The target is dihydrofolate reductase from Betaproteobacteria.

Target sequence: MSENNVIGIDNSLPWHLSGDLKRFKAITTGHQIVMGRKTYESIGKPLPNRVNFVLTRNSDLKIDGVHVISSLNDISDSDKKTFIIGGGEIYSQLIDSCDELLVTKIHREIHGDAFFPMIDASVWSLVDQSEKLNENDIEFSYLTYRKI

Starting minibinder sequence: QRFYIDNAAGLEIVVRYLAGATPEQRERLFDNLDDPRVAAFLRDVAELIDEEPDPERVAARILALYN

Backbone model:
Amino acid sequence: MSENNVIGIDNSLPWHLSGDLKRFKAITTGHQIVMGRKTYESIGKPLPNRVNFVLTRNSDLKIDGVHVISSLNDISDSDKKTFIIGGGEIYSQLIDSCDELLVTKIHREIHGDAFFPMIDASVWSLVDQSEKLNENDIEFSYLTYRKI
Amino acid sequence: QRFYIDNAAGLEIVVRYLAGATPEQRERLFDNLDDPRVAAFLRDVAELIDEEPDPERVAARILALYN
Repeated sequence: MSENNVIGIDNSLPWHLSGDLKRFKAITTGHQIVMGRKTYESIGKPLPNRVNFVLTRNSDLKIDGVHVISSLNDISDSDKKTFIIGGGEIYSQLIDSCDELLVTKIHREIHGDAFFPMIDASVWSLVDQSEKLNENDIEFSYLTYRKI
Repeated sequence: QRFYIDNAAGLEIVVRYLAGATPEQRERLFDNLDDPRVAAFLRDVAELIDEEPDPERVAARILALYN
């Protein structure tokens, strides 16, 4: 047995949690967020300083501090941004309705990136890319896509 | 309306790694991290995973703790 089969991959996983958490808070505070019911149940409370929406087909669901909706069309016009924050099912369902994609790209192959839909280059244009960042030996970039 | 998606891939990747790791693998990871606050945080995440094996649910709970 080689050591590579036992320990190599485990020692090299990306750990940029603090960057992701700080960025998420910075971009969404003061704005609106949309999540699936599964995600809300795990969060357990509305995130403060943001207008919270839960997207579900269950018209009977009522949650204090949360706007329960059945469609993005239920969200009133606003000069606030509206961020889709997941989970994976909600990303797949709503990507075609979105104007911008804010994507963290990890610059190494780690079990693929199957947690987010494939981004069709004929529909989405890369309009911004951060320089490569490094946190705990993992290189990543923040990408912004806009619909063509 | 302007709608944005934010991909939280980093949180889910970390959760999936910890879920598949043995206790020995987890401890080696925690001992090798540069920032002890990150190590303490990931120890808390590992405890959550033992109760909730769904990576998306764990990632959402982490997001709530730090927002």

None of these binders has been made or assayed; all structures and binding effects are predictions.

## Mutant 1: Q25→W

Binder Q25, in helix 2, has no lasting contact with the target. On the prediction, I'd call Q25→W neutral for binding. The tryptophan finds no steady partner either, so its large ring probably adds nothing to the interface. The starting sequence remains the working design.

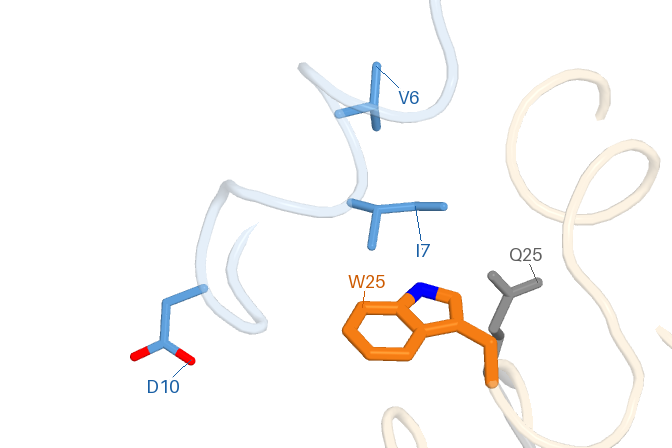
Q25→W, with the old side chain gray, the new one orange, and target V6, I7 and D10 blue. Throughout, dashed lines are the polar contacts of just the one model drawn; the text goes by what most predictions agree on, which may be fewer bonds.

## Mutant 2: G10→N + R28→F

In binder helix 1, the G10 backbone hydrogen-bonds to target D20; R28, in helix 2, has no regular partner. If G10→N + R28→F goes ahead, the working design is expected to be matched as a binder. The asparagine also bonds to target D20, perhaps trading one bond for an equivalent, and the phenylalanine only grazes target N11. Neither edit is kept.

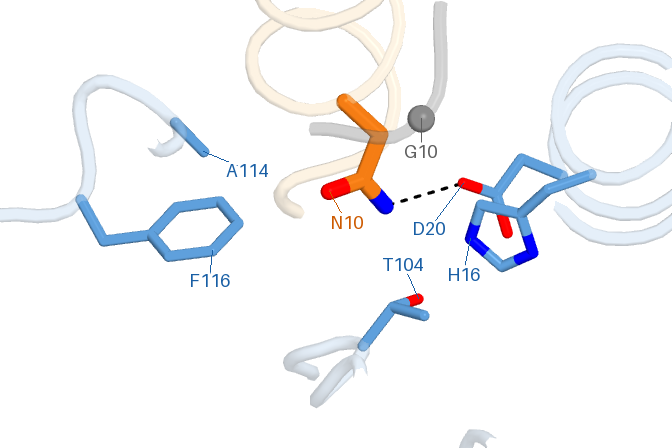
G10→N with target H16, D20 and T104.

## Mutant 3: E12→R

Binder E12, in helix 1, rests against target F115. Carrying E12→R, the modelled complex appears as stable as that of the working design. The arginine hardly reaches the ring, and binder E56 loses its salt bridge to target K38. The contacts do not explain why these losses are tolerated. The edit is dropped.

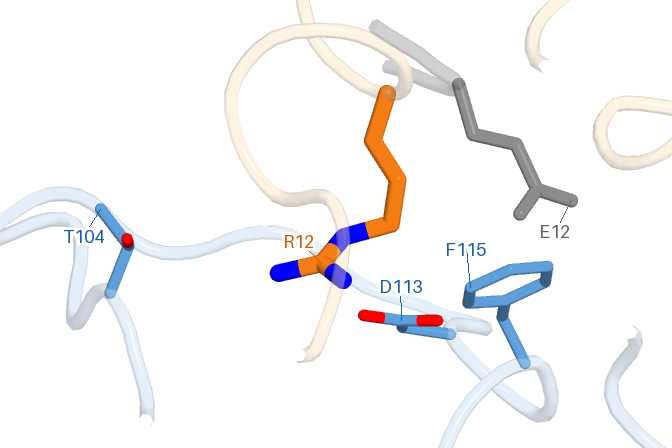
E12→R with target T104, D113 and F115.

## Mutant 4: N7→E + A64→L

N7, just after the binder's strand, pairs its backbone with target L102 and touches target V103 and F116. Binder A64, in helix 4, meets target I43. In the prediction, N7→E + A64→L appears detrimental to binding. No reliable bound arrangement emerges, so new contacts cannot be read. A charge among nonpolar groups or crowding by leucine could be responsible. Both edits are discarded.

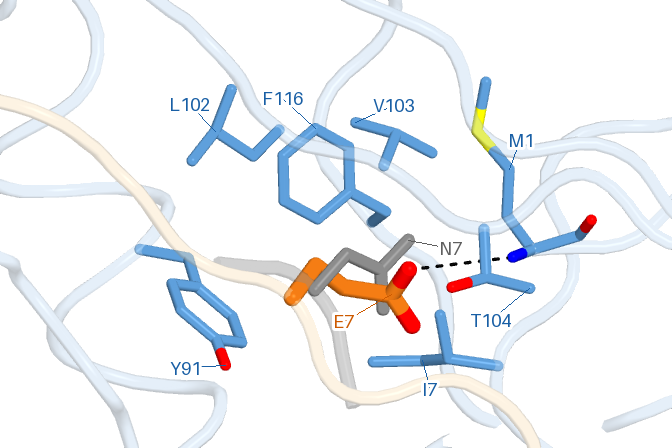
N7→E with target Y91, L102, V103 and F116.

## Mutant 5: D6→I

D6, on the binder's strand, forms a salt bridge with target R23 and touches target I27. In terms of predicted binding, D6→I is an improvement over the working design. The binder shifts, and isoleucine nestles among target F24, I27, T28, F83 and L102, keeping the backbone bonds to target I84 and Y91. Filling this largely nonpolar pocket probably repays the lost salt bridge, since a carboxylate is costly to strip of water. The edit is carried forward.

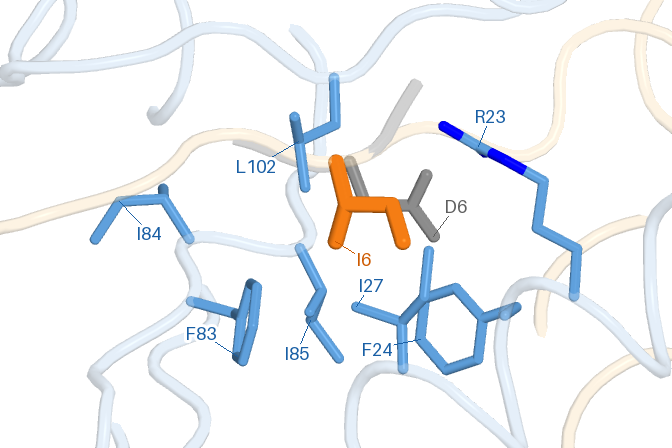
D6→I with target R23, F24, I27, F83 and L102.

## Mutant 6: R37→E

Binder R37, in helix 3, makes no persistent target contact. I'd call R37→E neutral for predicted binding. Glutamate is equally unengaged, which likely explains why reversing the charge matters little. The arginine stays.

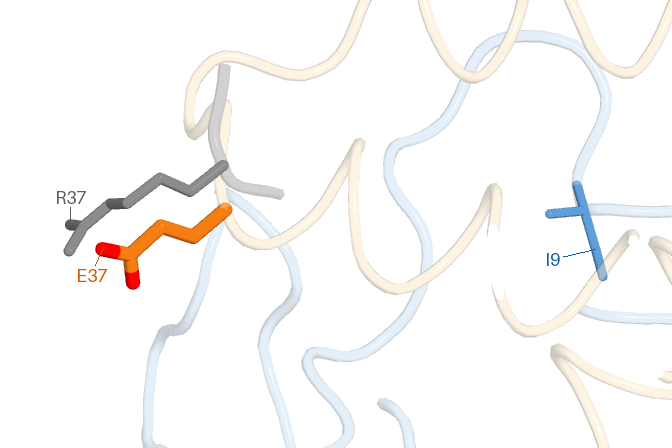
R37→E with target I9.

## Mutant 7: Y4→M + I6→Y

On the binder's strand, Y4 lies against target K81, F83 and E100, while I6 fills the nonpolar pocket. If Y4→M + I6→Y goes ahead, the working design is predicted to be the better binder. Methionine keeps the same partners. The new tyrosine reaches target R23 and bonds to the backbone of target F24, but gives up target T28 and F83. Its long, polar-tipped ring may fit the pocket less well, though methionine could share the blame. Neither is adopted.

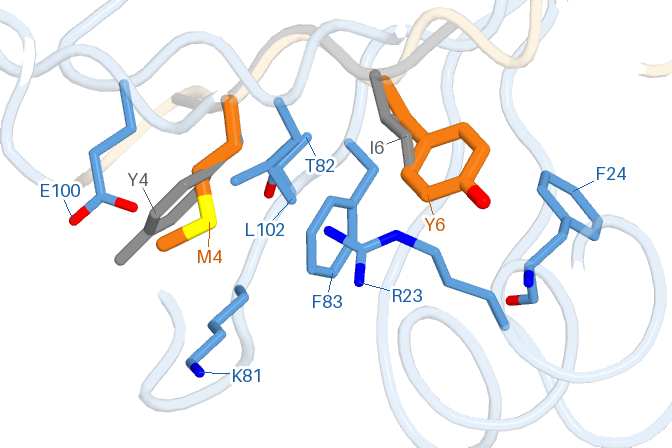
Y4→M + I6→Y with target R23, F24, K81, F83 and E100.

## Mutant 8: A9→G + R16→A

In binder helix 1, A9 touches target T104 and bonds through its backbone to target D20; R16 leans on target F115. Carrying A9→G + R16→A, the computed complex appears more stable than that of the working design. The glycine backbone bonds to both target D20 and T104, while the new alanine has no steady partner at this stage. Losing a methyl group may let the helix start sit closer, but the edits are not tried separately. Both are kept.

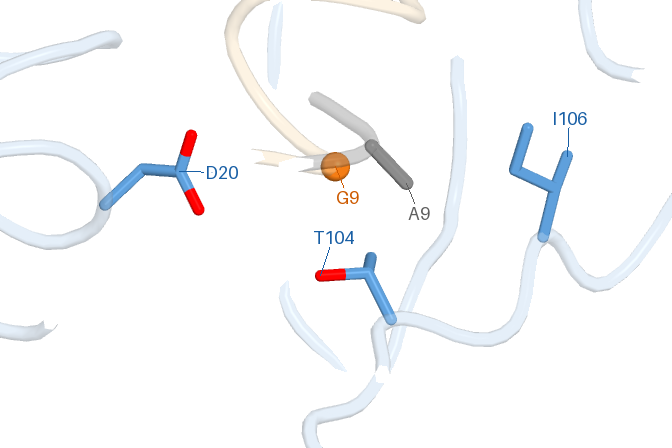
A9→G with target D20, T104 and I106.

## Mutant 9: V14→T + A64→G

Binder V14, in helix 1, currently lacks a lasting contact, and binder A64 sits against target I43. V14→T + A64→G appears beneficial to modelled binding. Threonine remains unengaged, and glycine only brushes target I43, K45 and L47. Nearby, binder A60 gains target T39, while binder R57 and R61 leave target S42. Helix 4 may settle more comfortably, although the contacts give no clear cause. Both edits enter the working design.

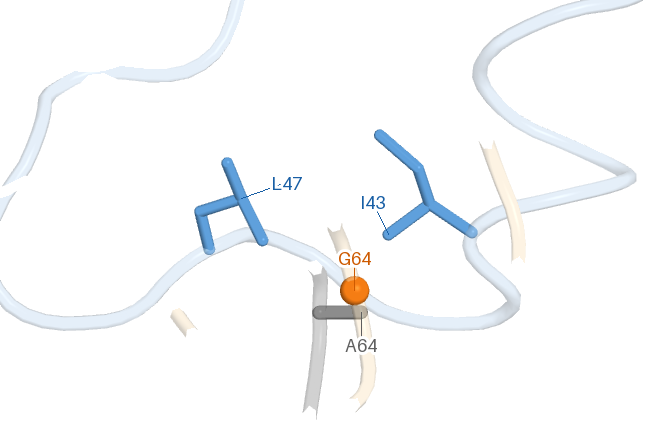
A64→G with target I43 and L47.

## Mutant 10: R2→K + F3→R

R2, just before the binder's strand, touches target D99 and forms a salt bridge with target E100, close to the like charge of target R146. Binder F3 fits against target L72, T82 and C98. In terms of predicted binding, R2→K + F3→R is a step backward from the working design.

Lysine bonds to the backbone of target I75, and the new arginine pairs with target E100, near the positive target K81 and R146. Binder Y4 moves into the phenylalanine's former site. The strand's end seems to slip by one residue, perhaps to avoid burying a charge. The edits are rejected.

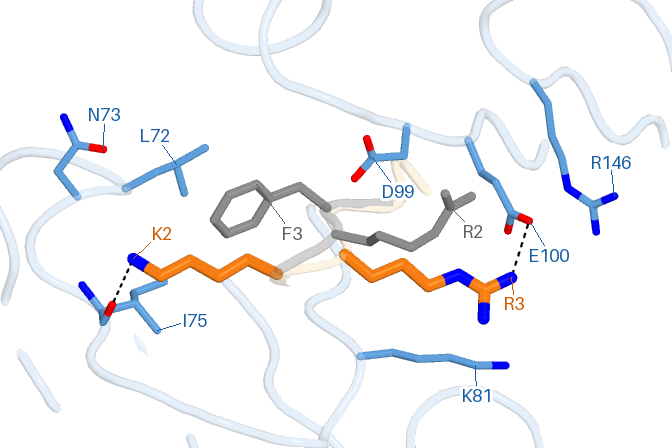
R2→K + F3→R with target L72, I75, K81, E100 and R146.

## Mutant 11: E12→D + I13→A

In binder helix 1, E12 contacts target F115, and I13 contacts target I106 and I110. Going by the prediction, I'd call E12→D + I13→A a winner for binding. Aspartate still meets the ring, alanine only skims target I106, H111, G112 and A114, and binder R57 regains a salt bridge to target E41. Shorter side chains may suit a tight approach to this target loop, though neither edit can be credited alone. Both are carried forward.

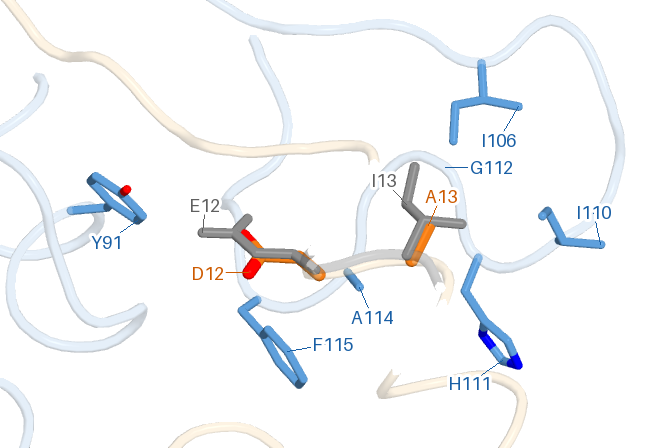
E12→D + I13→A with target I106, I110, H111 and F115.

## Mutant 12: F3→M + G10→K

Binder F3 occupies the site lined by target L72, T82 and C98, and binder G10 bonds to target D20. If F3→M + G10→K goes ahead, the working design's predicted binding will be matched. Methionine preserves the strand's contacts, suggesting that another hydrophobic group can serve. Lysine adds a salt bridge to target E135 and lies along target I106, I138 and F140, but binder L11 loses target L17. Gains and losses may cancel, and neither edit is retained.

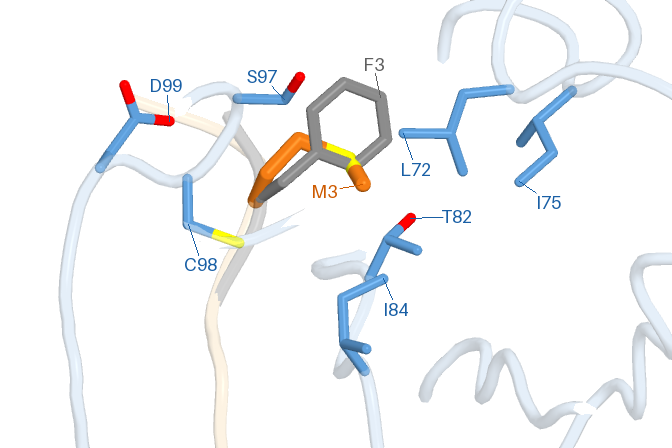
F3→M with target L72, T82 and C98.

## Mutant 13: Q1→Y

Q1, at the binder's tip, hydrogen-bonds to the backbone of target I75. Carrying Q1→Y, the predicted complex appears as stable as that of the working design. Tyrosine lies across target D99, E100 and R146 and bonds to the last, while binder R2 loses its salt bridge there. This looks like an even exchange, and the glutamine stays.

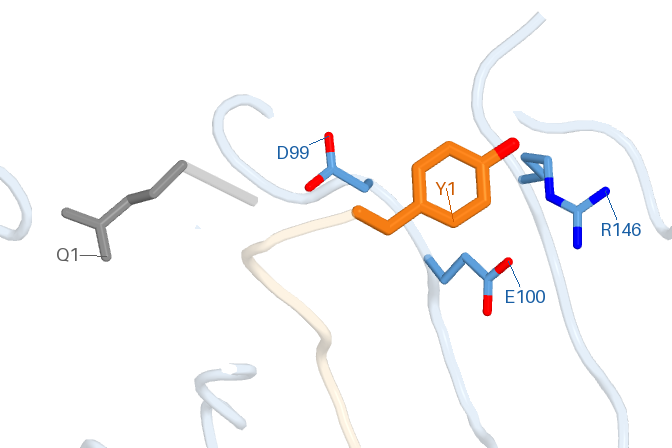
Q1→Y with target D99, E100 and R146, the old binder overlaid on the new pose.

## Mutant 14: D12→R + A13→I

Binder D12 rests on target F115, and binder A13 lightly touches target I106 and the adjoining loop. D12→R + A13→I appears detrimental to computed binding. Arginine forms a salt bridge with target D113, and isoleucine presses on target I106 and D113, while binder R57 loses target E41. Arginine was as acceptable as glutamate earlier, so the cost may lie in losing the short aspartate, restoring the bulky isoleucine, or both. The working design is unchanged.

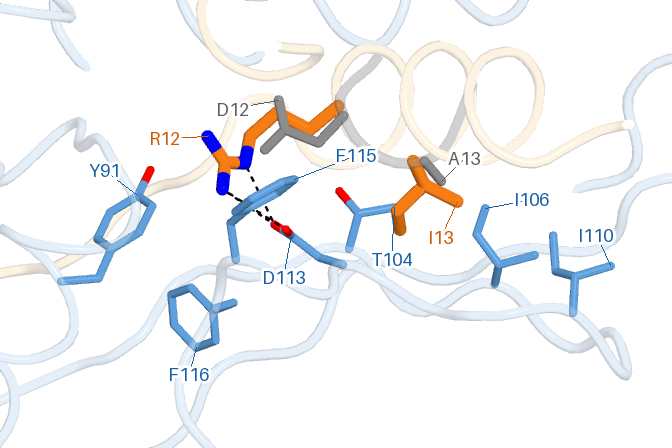
D12→R + A13→I with target I106, D113 and F115.

## Mutant 15: D12→E + A60→E

Binder D12 touches target F115, and binder A60, in helix 4, touches target T39. In terms of expected binding, D12→E + A60→E is a step backward from the working design. Binder E12 keeps the ring contact, and binder E60 hydrogen-bonds to target T39 and S42. However, the salt bridges from binder D54 and E56 to target K38 disappear, as does that from binder R57 to target E41. The added acid may disturb this network, though lengthening residue 12 could also matter. Both edits are dropped.

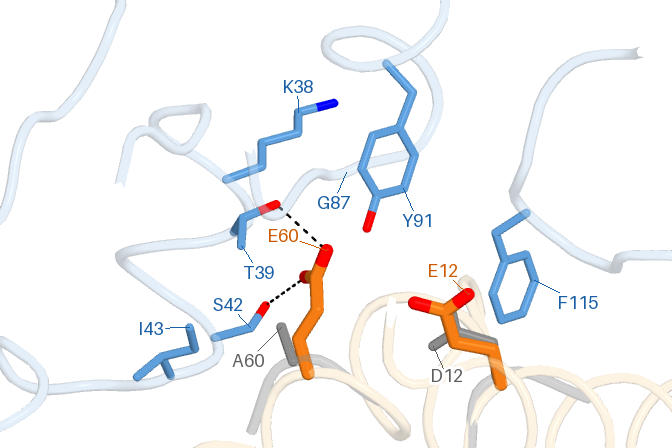
D12→E + A60→E with target K38, T39, S42 and F115.

## Mutant 16: E47→V + P55→V

Binder E47, in helix 3, has no regular partner; binder P55, in helix 4, meets target F115. I'd call E47→V + P55→V neutral for modelled binding. The first valine stays unengaged and the second keeps the ring contact, probably because one compact nonpolar group replaces another. Neither is kept.

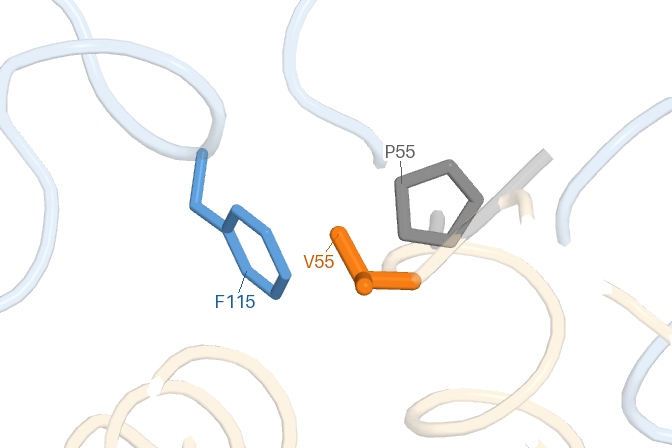
P55→V with target F115.

## What the target favors

The best design is mutant 11, which carries D6→I + A9→G + E12→D + I13→A + V14→T + R16→A + A64→G. It is predicted to bind far better than the starting sequence, and its interface is modelled with confidence.

Final sequence: QRFYIINAGGLDATVAYLAGATPEQRERLFDNLDDPRVAAFLRDVAELIDEEPDPERVAARILGLYN

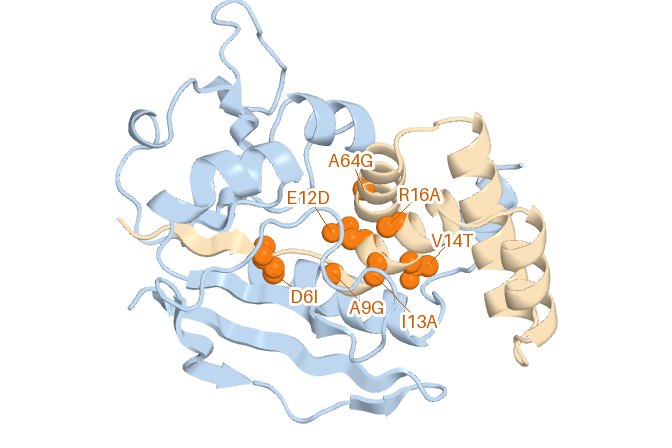
The final complex, with the target pale blue, the binder pale orange, and side chains that differ from the start as orange spheres.

The predictions favor a binder strand, around residues 3 to 7, that pairs its backbone with target T82 and I84 on one side and target D99, E100 and L102 on the other. Its side chains are best kept hydrophobic: phenylalanine or methionine at 3, tyrosine at 4, and isoleucine at 5 and 6. Isoleucine at 6 is the only gain traced to a single edit; position 5 was never varied.

In binder helix 1, they favor backbone bonds from residues 9 to 11 to target D20, with small side chains at 9, 12, 13 and 16. Around helix 4, the favored design has acids at 54 and 56 facing target K38, arginine at 57 facing target E41, and small residues at 60 and 64. These size preferences are inferred from paired edits. Binder F41, L63, Y66 and N67 supply further packing.

The predictions argue against charge at binder positions 3 and 6 and, less surely, 7, and against tyrosine at 6 or glutamate at 60, although most of these also came with a second edit. A new salt bridge or hydrogen bond is no guarantee of better predicted binding when existing contacts are lost along the way.